User: What is the target, and where does the binder sit?

Advisor: It is a cell wall-associated hydrolase from Candidatus Kinetoplastibacterium, possibly a single domain. The site spans hydrophobic helix and strand surfaces bordered by polar and charged residues. All structures and binding effects here are computed, not measured.

User: The target sequence is: MKKNILLTIFVLINIASCCIHEKPTSFKQNFQQIDLRQKIKKINSNNKNKRSILFVMEALKQLNRPYKHGGHSPQTGFDCSGLIVYCAKNSLNISIPRVTKDIIKLGKNINRKKLQPGDLIFFQINSKNQIHVGIYFIDELFIHAPTTGKKVRIDNINNPYWKKHYKTAKRIIY

The starting 76-residue minibinder, our first parent sequence, is: DEEEDEEDEDEDMVLMMEFLIDEVREMRKSGKPLTMKNFIEQIRKYLEEVIPNDPRLQRIAKKFLKEMEKQYKESQ

Folding the sequences together gives this model.
């Protein structure tokens, strides 16, 4: 039995003959890991904010927690701003205002094309005062507690609903 | 001093973030929903199927996997 068909990218495989093993099933992955070390040193030395990384990783740990109006802990669940408050406190020991209308006033305004992990993104859900907040991750993806009956999850800003309601972004972690 | 030791922890943290980014991109490429369960499964698959060329990345991924599994179990 061929162990891991992950060798499929080595289709040449061959066949044949051979033998022994030369099963570089992860050759491409090994190459990526070497590249990662170079990227890590460059990011770290070029002012990549390690605190933003901690913040995003804390948010990723909350995936699947239920939405709860007024919630701000894993045990109770989260509303949108409660997730921000919890992750900022638990990962960085930073106190963030509890309500989204005050959070949106913080930090530096960030152009959508310059979003980085840990930036806060805000959506205007209705014409009144319903502003929603999430935590930017990468590739137009963000982490948030969406609404009653749902769970903390990753969504895409380019999804038509979120794209239509996009309002602004703020960087509050340095 | 302690700042020199902290540089190694900073590298681990950045390496973990780049690892997570790569895994998310692989999940999206394969059409897998970005759920906590699938995230855990993706990391576990990496640990079981990748020949380690970087023991440090394996250690970091194992540590993160344990933490995510704990959180997922508590969310059930």
């Amino acid at each position: 039995m061929k162990k891991n068909i992950l060798l499929t990218i080595f289709v040449l495989i061959n066949i044949a003959s051979c033998c022994i093993h030369e099963k570089p099933t992860s050759f491409k992955q090994n190459f990526q890991q070497i590249d990662l070390r170079q990227k890590i040193k460059k990011i770290n030395s070029n002012n990549k904010n390690k605190r933003s990384i901690l913040f995003v990783m804390e948010a990723l740990k909350q995936l699947n927690r239920p939405y709860k109006h007024g919630g701000h802990s894993p045990q109770t669940g989260f509303d949108c701003s409660g997730l921000i408050v919890y992750c900022a406190k638990n990962s960085l020991n930073i106190s963030i205002p509890r309500v989204t209308k005050d959070i949106i006033k913080l930090g530096k305004n960030i152009n959508r094309k310059k979003l980085q992990p840990g930036d806060l993104i805000f959506f205007q859900i209705n014409s009144k005062n319903q502003i929603h907040v999430g935590i930017y991750f990468i590739d137009e993806l963000f982490i948030h507690a969406p609404t009653t009956g749902k769970k903390v999850r990753i969504d895409n800003i380019n999804n038509p609903y979120w794209k239509k309601h996009y309002k602004t972004a703020k960087r509050i972690i340095y | 001093d302690e700042e020199e030791d902290e540089e190694d922890e900073d590298e681990d943290m950045v390496l973990m973030m780049e690892f997570l980014i790569d895994e998310v991109r692989e999940m999206r490429k394969s059409g897998k929903p970005l759920t906590m369960k699938n995230f855990i499964e993706q990391i576990r698959k990496y640990l079981e199927e990748v020949i380690p060329n970087d023991p440090r990345l394996q250690r970091i991924a194992k540590k993160f996997l344990k933490e995510m599994e704990k959180q997922y179990k508590e969310s059930q």

Would you expect the binder substitutions p.Val24Leu and p.Gln71Tyr to destabilise the complex?

Advisor: Yes, it is likely destabilised, so the parent sequence stays. Binder position 24, in helix 1, moves from target Phe137 to Ile138. In helix 3, Tyr71 trades a hydrogen bond with target Arg65 for packing on Leu63 and Asn64 and a bond to the Ile154 backbone. The binder shifts, perhaps to accommodate the bulk.

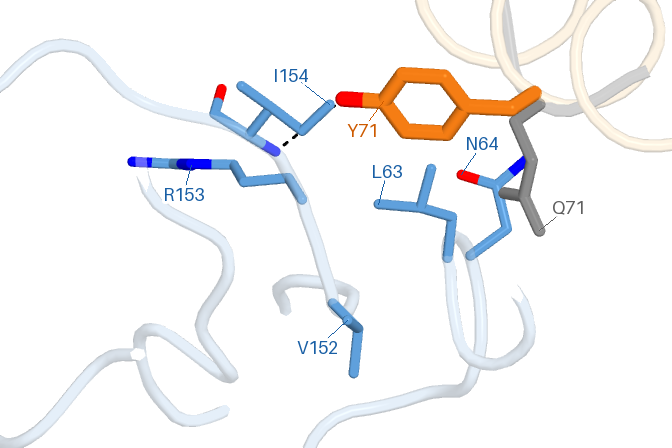
p.Gln71Tyr near target Leu63, Asn64 and Ile154, with the old side chain gray, the new orange and target residues blue. The close-ups each come from a single predicted structure, whose polar contacts are dashed; the discussion ignores those that don't recur across predictions.

User: Would p.Leu57Ile with p.Glu67Leu be a gain or a loss for binding?

Advisor: A predicted loss, so neither is kept. In helix 3, Ile57 newly reaches target Leu36, while Leu67 still lies against target Lys61 but cannot form glutamate's salt bridge. That missing charge may matter, though the pose also moves.

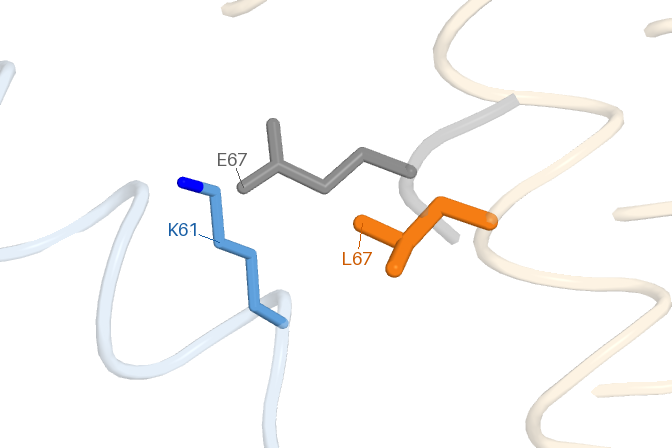
p.Glu67Leu beside target Lys61.

User: Is binding better after p.Ile21Glu and p.Gln76Ile, or not?

Advisor: It is predicted to be far worse, with no reliable placement of the binder. The parent's terminal Gln76 only grazes target Asn64, but its Ile21 rests on target Phe137 and Ile138. Burying a charge there is the likelier problem.

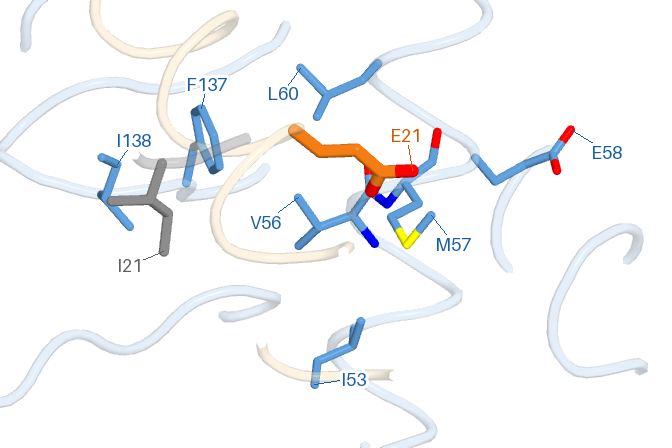
p.Ile21Glu on the earlier pose, near target Met57, Phe137 and Ile138.

User: Would you expect p.Ile51Glu and p.Gln71Ala to destabilise the complex?

Advisor: No, it is likely stabilised, and this mutant becomes the parent sequence. Binder loop position 51 has no lasting target contact either way. Ala71 gives up the hydrogen bond to target Arg65 and merely brushes it and Lys61. The contacts don't explain the gain, although alanine suits helices and glutamate suits exposed loops.

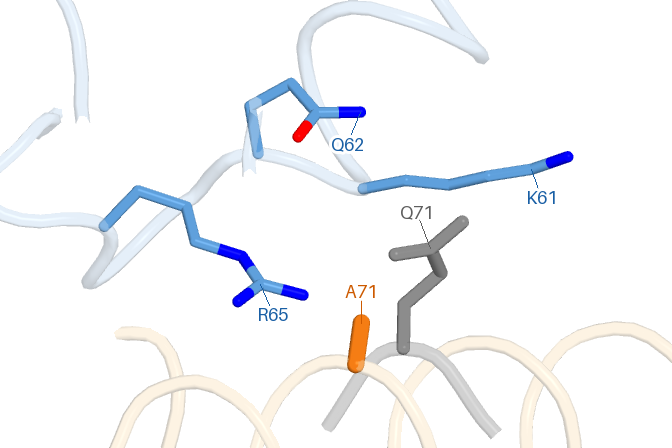
p.Gln71Ala near target Lys61 and Arg65.

User: Would p.Arg28Trp with p.Glu74Ala be a gain or a loss?

Advisor: A large predicted loss, leaving the pose uncertain. The parent's Arg28 hydrogen-bonds to the target's Asp139 backbone and leans on Leu141, while its Glu74 forms a salt bridge with target Arg65. Removing polar anchors from both helices 1 and 3 may be too much.

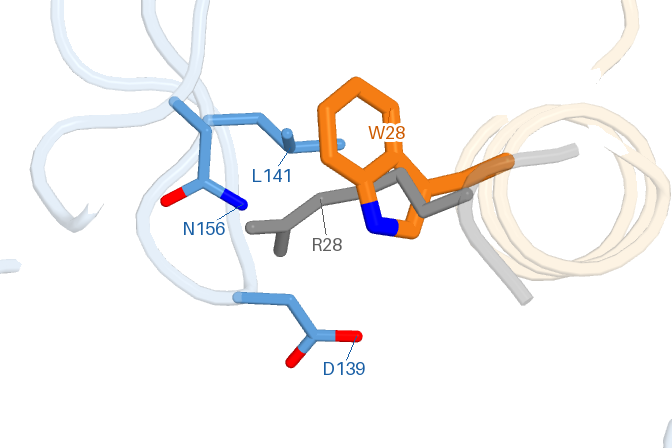
p.Arg28Trp near target Asp139 and Leu141.

User: Is binding better after p.Leu34Tyr and p.Phe39His?

Advisor: No, it is computed to be much worse, and no convincing pose emerges. The parent's loop residue Leu34 nestles against target Leu141 and Ile154, and its Phe39, in helix 2, skims target Leu60 and Leu63. More polar rings may suit these greasy surfaces poorly.

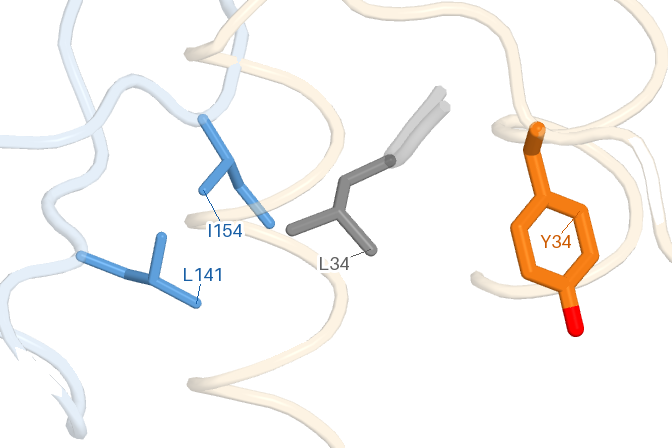
p.Leu34Tyr on the earlier pose, beside target Leu141 and Ile154.

User: Would you expect p.Met13Glu and p.Leu34Trp to destabilise the complex?

Advisor: Yes, it is likely destabilised severely. In helix 1, Met13 lies on target Lys50 and Leu54, whereas Glu13 meets hydrophobic Met57. Trp34 keeps leucine's partners, but the binder shifts and loses its salt bridge to target Lys61 and hydrogen bond to Asn64. Either charge or bulk could be responsible.

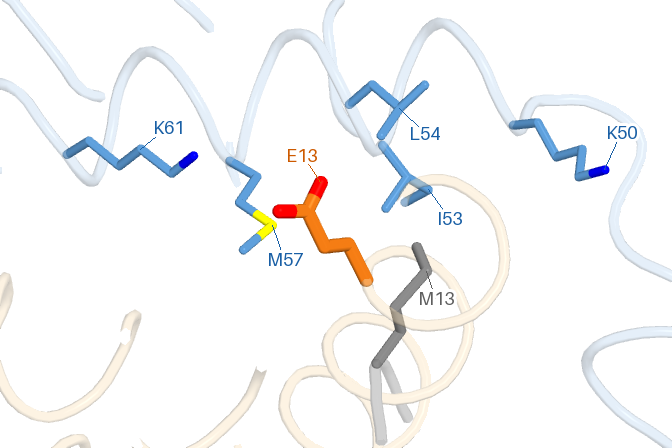
p.Met13Glu near target Lys50, Leu54 and Met57.

User: Would p.Met17Phe with p.Asn53Lys be a gain or a loss?

Advisor: A predicted gain, making this the new parent sequence. In helix 1, Met17 touches target Ile53 and Val56; Phe17 keeps both and adds Met57, Pro117 and Phe137. Binder loop position 53 only grazes the target before and after, so the ring filling a hydrophobic pocket is the plausible explanation, though it isn't tested alone.

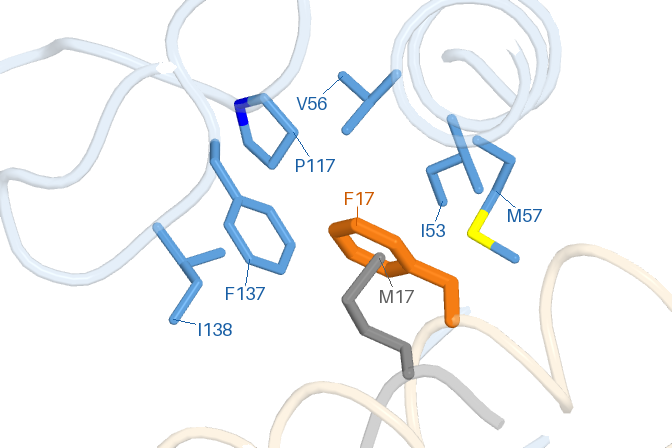
p.Met17Phe among target Ile53, Val56, Met57, Pro117 and Phe137.

User: Is binding better after p.Leu15Val and p.Phe19Ile, or not?

Advisor: Not better; it is predicted to be about the same, so the parent sequence stands. In helix 1, Val15 retains leucine's contact with target Ile40, and Ile19 newly reaches target Leu36, while binder Phe17 loses target Val56. These small hydrophobic trades may cancel.

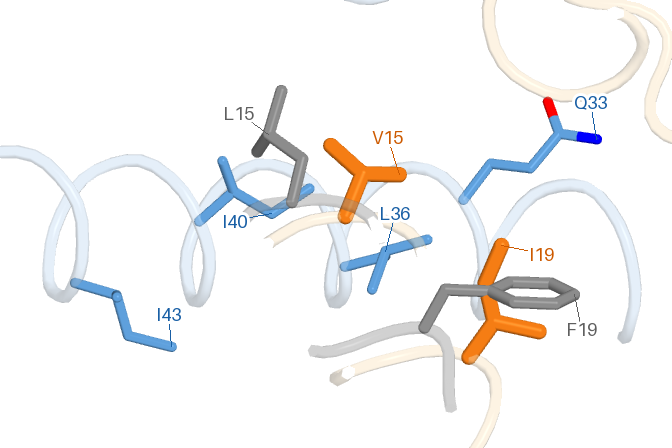
p.Leu15Val and p.Phe19Ile near target Leu36 and Ile40.

User: Would you expect p.Met13Arg and p.Glu49Gly to destabilise the complex?

Advisor: No, it is likely stabilised, and both are carried forward. Arg13 covers target Leu54 and Met57 as methionine does in the parent, presumably with its long stem, despite the like charge of target Lys61 nearby. Gly49 drops a faint loop contact with target Gln29. Nothing here clearly accounts for the improvement.

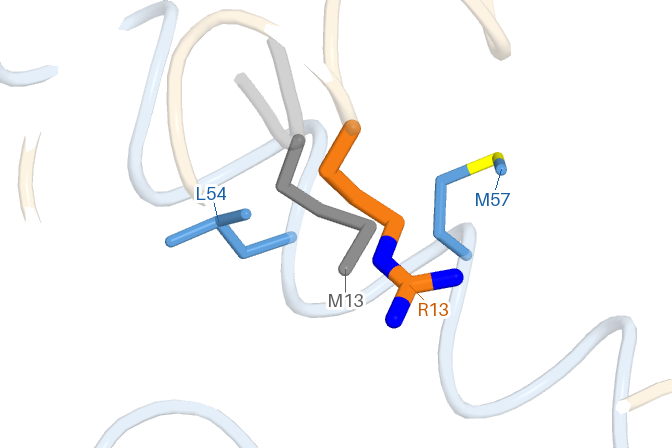
p.Met13Arg against target Leu54 and Met57.

User: Would p.Met36Ala with p.Glu51Asp be a gain or a loss?

Advisor: A heavy predicted loss, with no dependable pose. The parent's Met36, in helix 2, rests on target Lys61 and Leu63, which alanine is probably too short to reach. Its Glu51 makes no persistent target contact, though shortening it could affect the binder's loop.

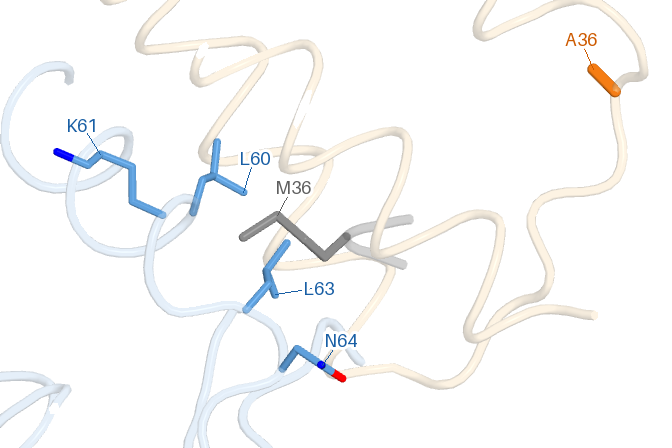
p.Met36Ala on the earlier pose, near target Lys61 and Leu63.

User: Is binding better after p.Leu34Lys and p.Ala71Gly?

Advisor: No, it is modelled as far worse, and the binder's position is unclear. Lys34 would bring charge to leucine's hydrophobic seat on target Leu141 and Ile154. Ala71 hardly contacts the target, but glycine may loosen helix 3.

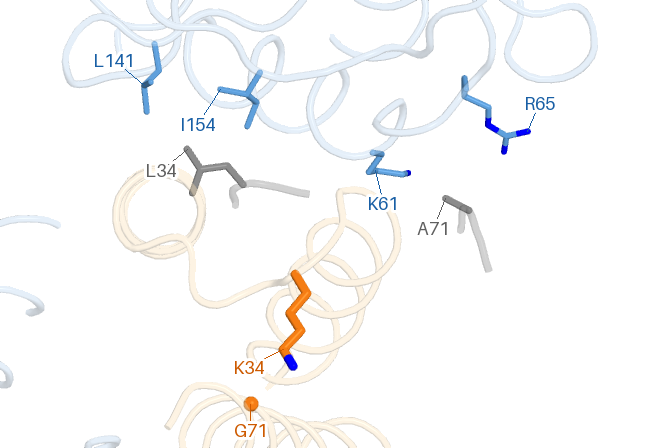
p.Leu34Lys and p.Ala71Gly on the earlier pose, with target Lys61, Arg65, Leu141 and Ile154.

User: Would you expect p.Glu51Phe and p.Ser75Gln to destabilise the complex?

Advisor: Yes, it is likely destabilised greatly. Binder position 51 remains off the interface. At the end of helix 3, Gln75 still touches target Asn64 but loses serine's hydrogen bond to it and the contact with Arg65. The pose shifts, perhaps because the longer side chain fits poorly.

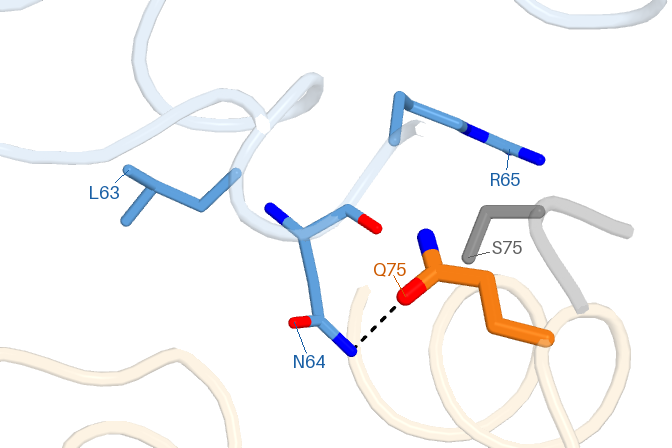
p.Ser75Gln near target Asn64 and Arg65.

User: Would p.Glu18Asp with p.Ala71Arg be a gain or a loss?

Advisor: A predicted loss. In helix 1, the shorter Asp18 scarcely reaches target Lys39, which glutamate lies against. Arg71 gains a hydrogen bond to the target's Lys61 backbone but presses against Arg65, where repulsion may outweigh that bond.

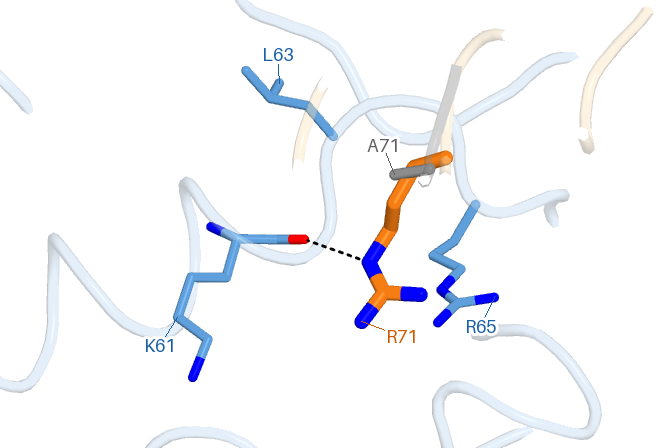
p.Ala71Arg near target Lys61, Leu63 and Arg65.

User: Is binding better after p.Glu11Arg and p.Ile21Met, or not?

Advisor: Not better; it is predicted to be essentially unchanged, so neither is kept. In helix 1, Arg11 exchanges a hydrogen bond with target Asn44 for packing on Ile40. Met21 touches target Ile138 as isoleucine does, suggesting that another hydrophobic residue can serve there.

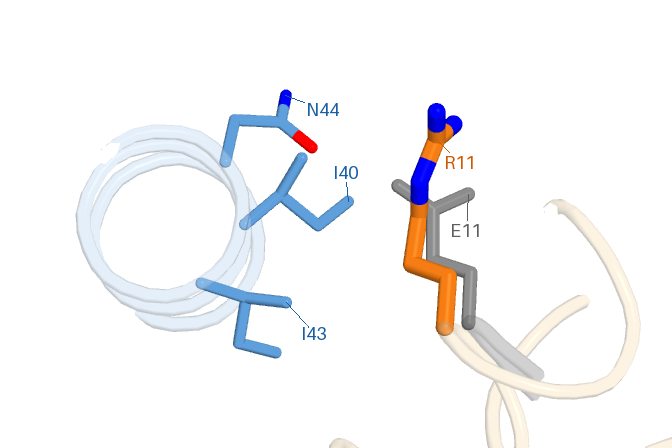
p.Glu11Arg near target Ile40 and Asn44.

User: Would you expect p.Arg13Lys and p.Lys53Asp to destabilise the complex?

Advisor: Yes, it is likely destabilised. Lys13 keeps target Leu54 but loses Met57, while Asp53 gains a loop contact with target Gln29. The charge at binder position 13 is unchanged, so arginine's reach may matter, though the loop's charge reversal could contribute.

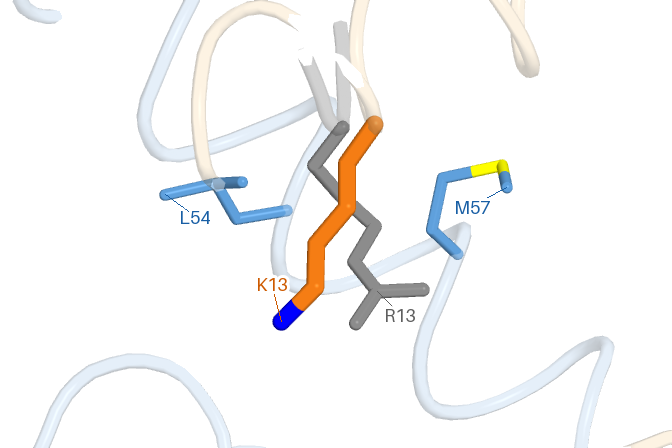
p.Arg13Lys near target Leu54 and Met57.

User: Which design is best overall?

Advisor: The mutant carrying p.Met13Arg, p.Met17Phe, p.Glu49Gly, p.Ile51Glu, p.Asn53Lys and p.Gln71Ala. It is predicted to bind far better than the start, with a confidently modelled interface.

Its sequence is: DEEEDEEDEDEDRVLMFEFLIDEVREMRKSGKPLTMKNFIEQIRKYLEGVEPKDPRLQRIAKKFLKEMEKAYKESQ

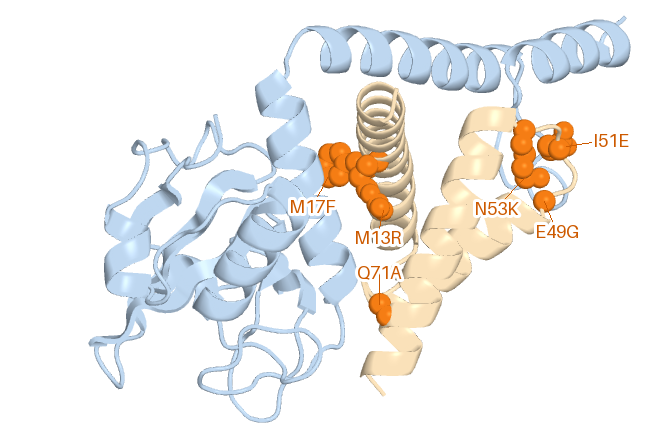
The final complex, with the target pale blue, the binder pale orange and side chains differing from the start as orange spheres.

User: What does this target want from a binder?

Advisor: Substitutions come in pairs, so individual preferences are inferences. The predictions favor a hydrophobic centre: binder Phe17 in the pocket between target Ile53, Val56, Met57, Pro117 and Phe137, nonpolar residues at binder positions 21 and 24 by target Ile138, Leu34 on target Leu141 and Ile154, and Met36 on target Lys61 and Leu63. Binder position 13 does best with long arginine across target Leu54 and Met57.

Around that centre, they favor binder Arg28 bonding to the target's Asp139 backbone, Glu67 and Glu74 pairing with target Lys61 and Arg65, Ser75 bonding to target Asn64, and a small, helix-friendly alanine at binder position 71.

In the binder, they disfavor glutamate at 13 or 21, aromatic or charged residues at 34, trimming Met36, enlarging Ser75, and glycine or bulky residues at 71.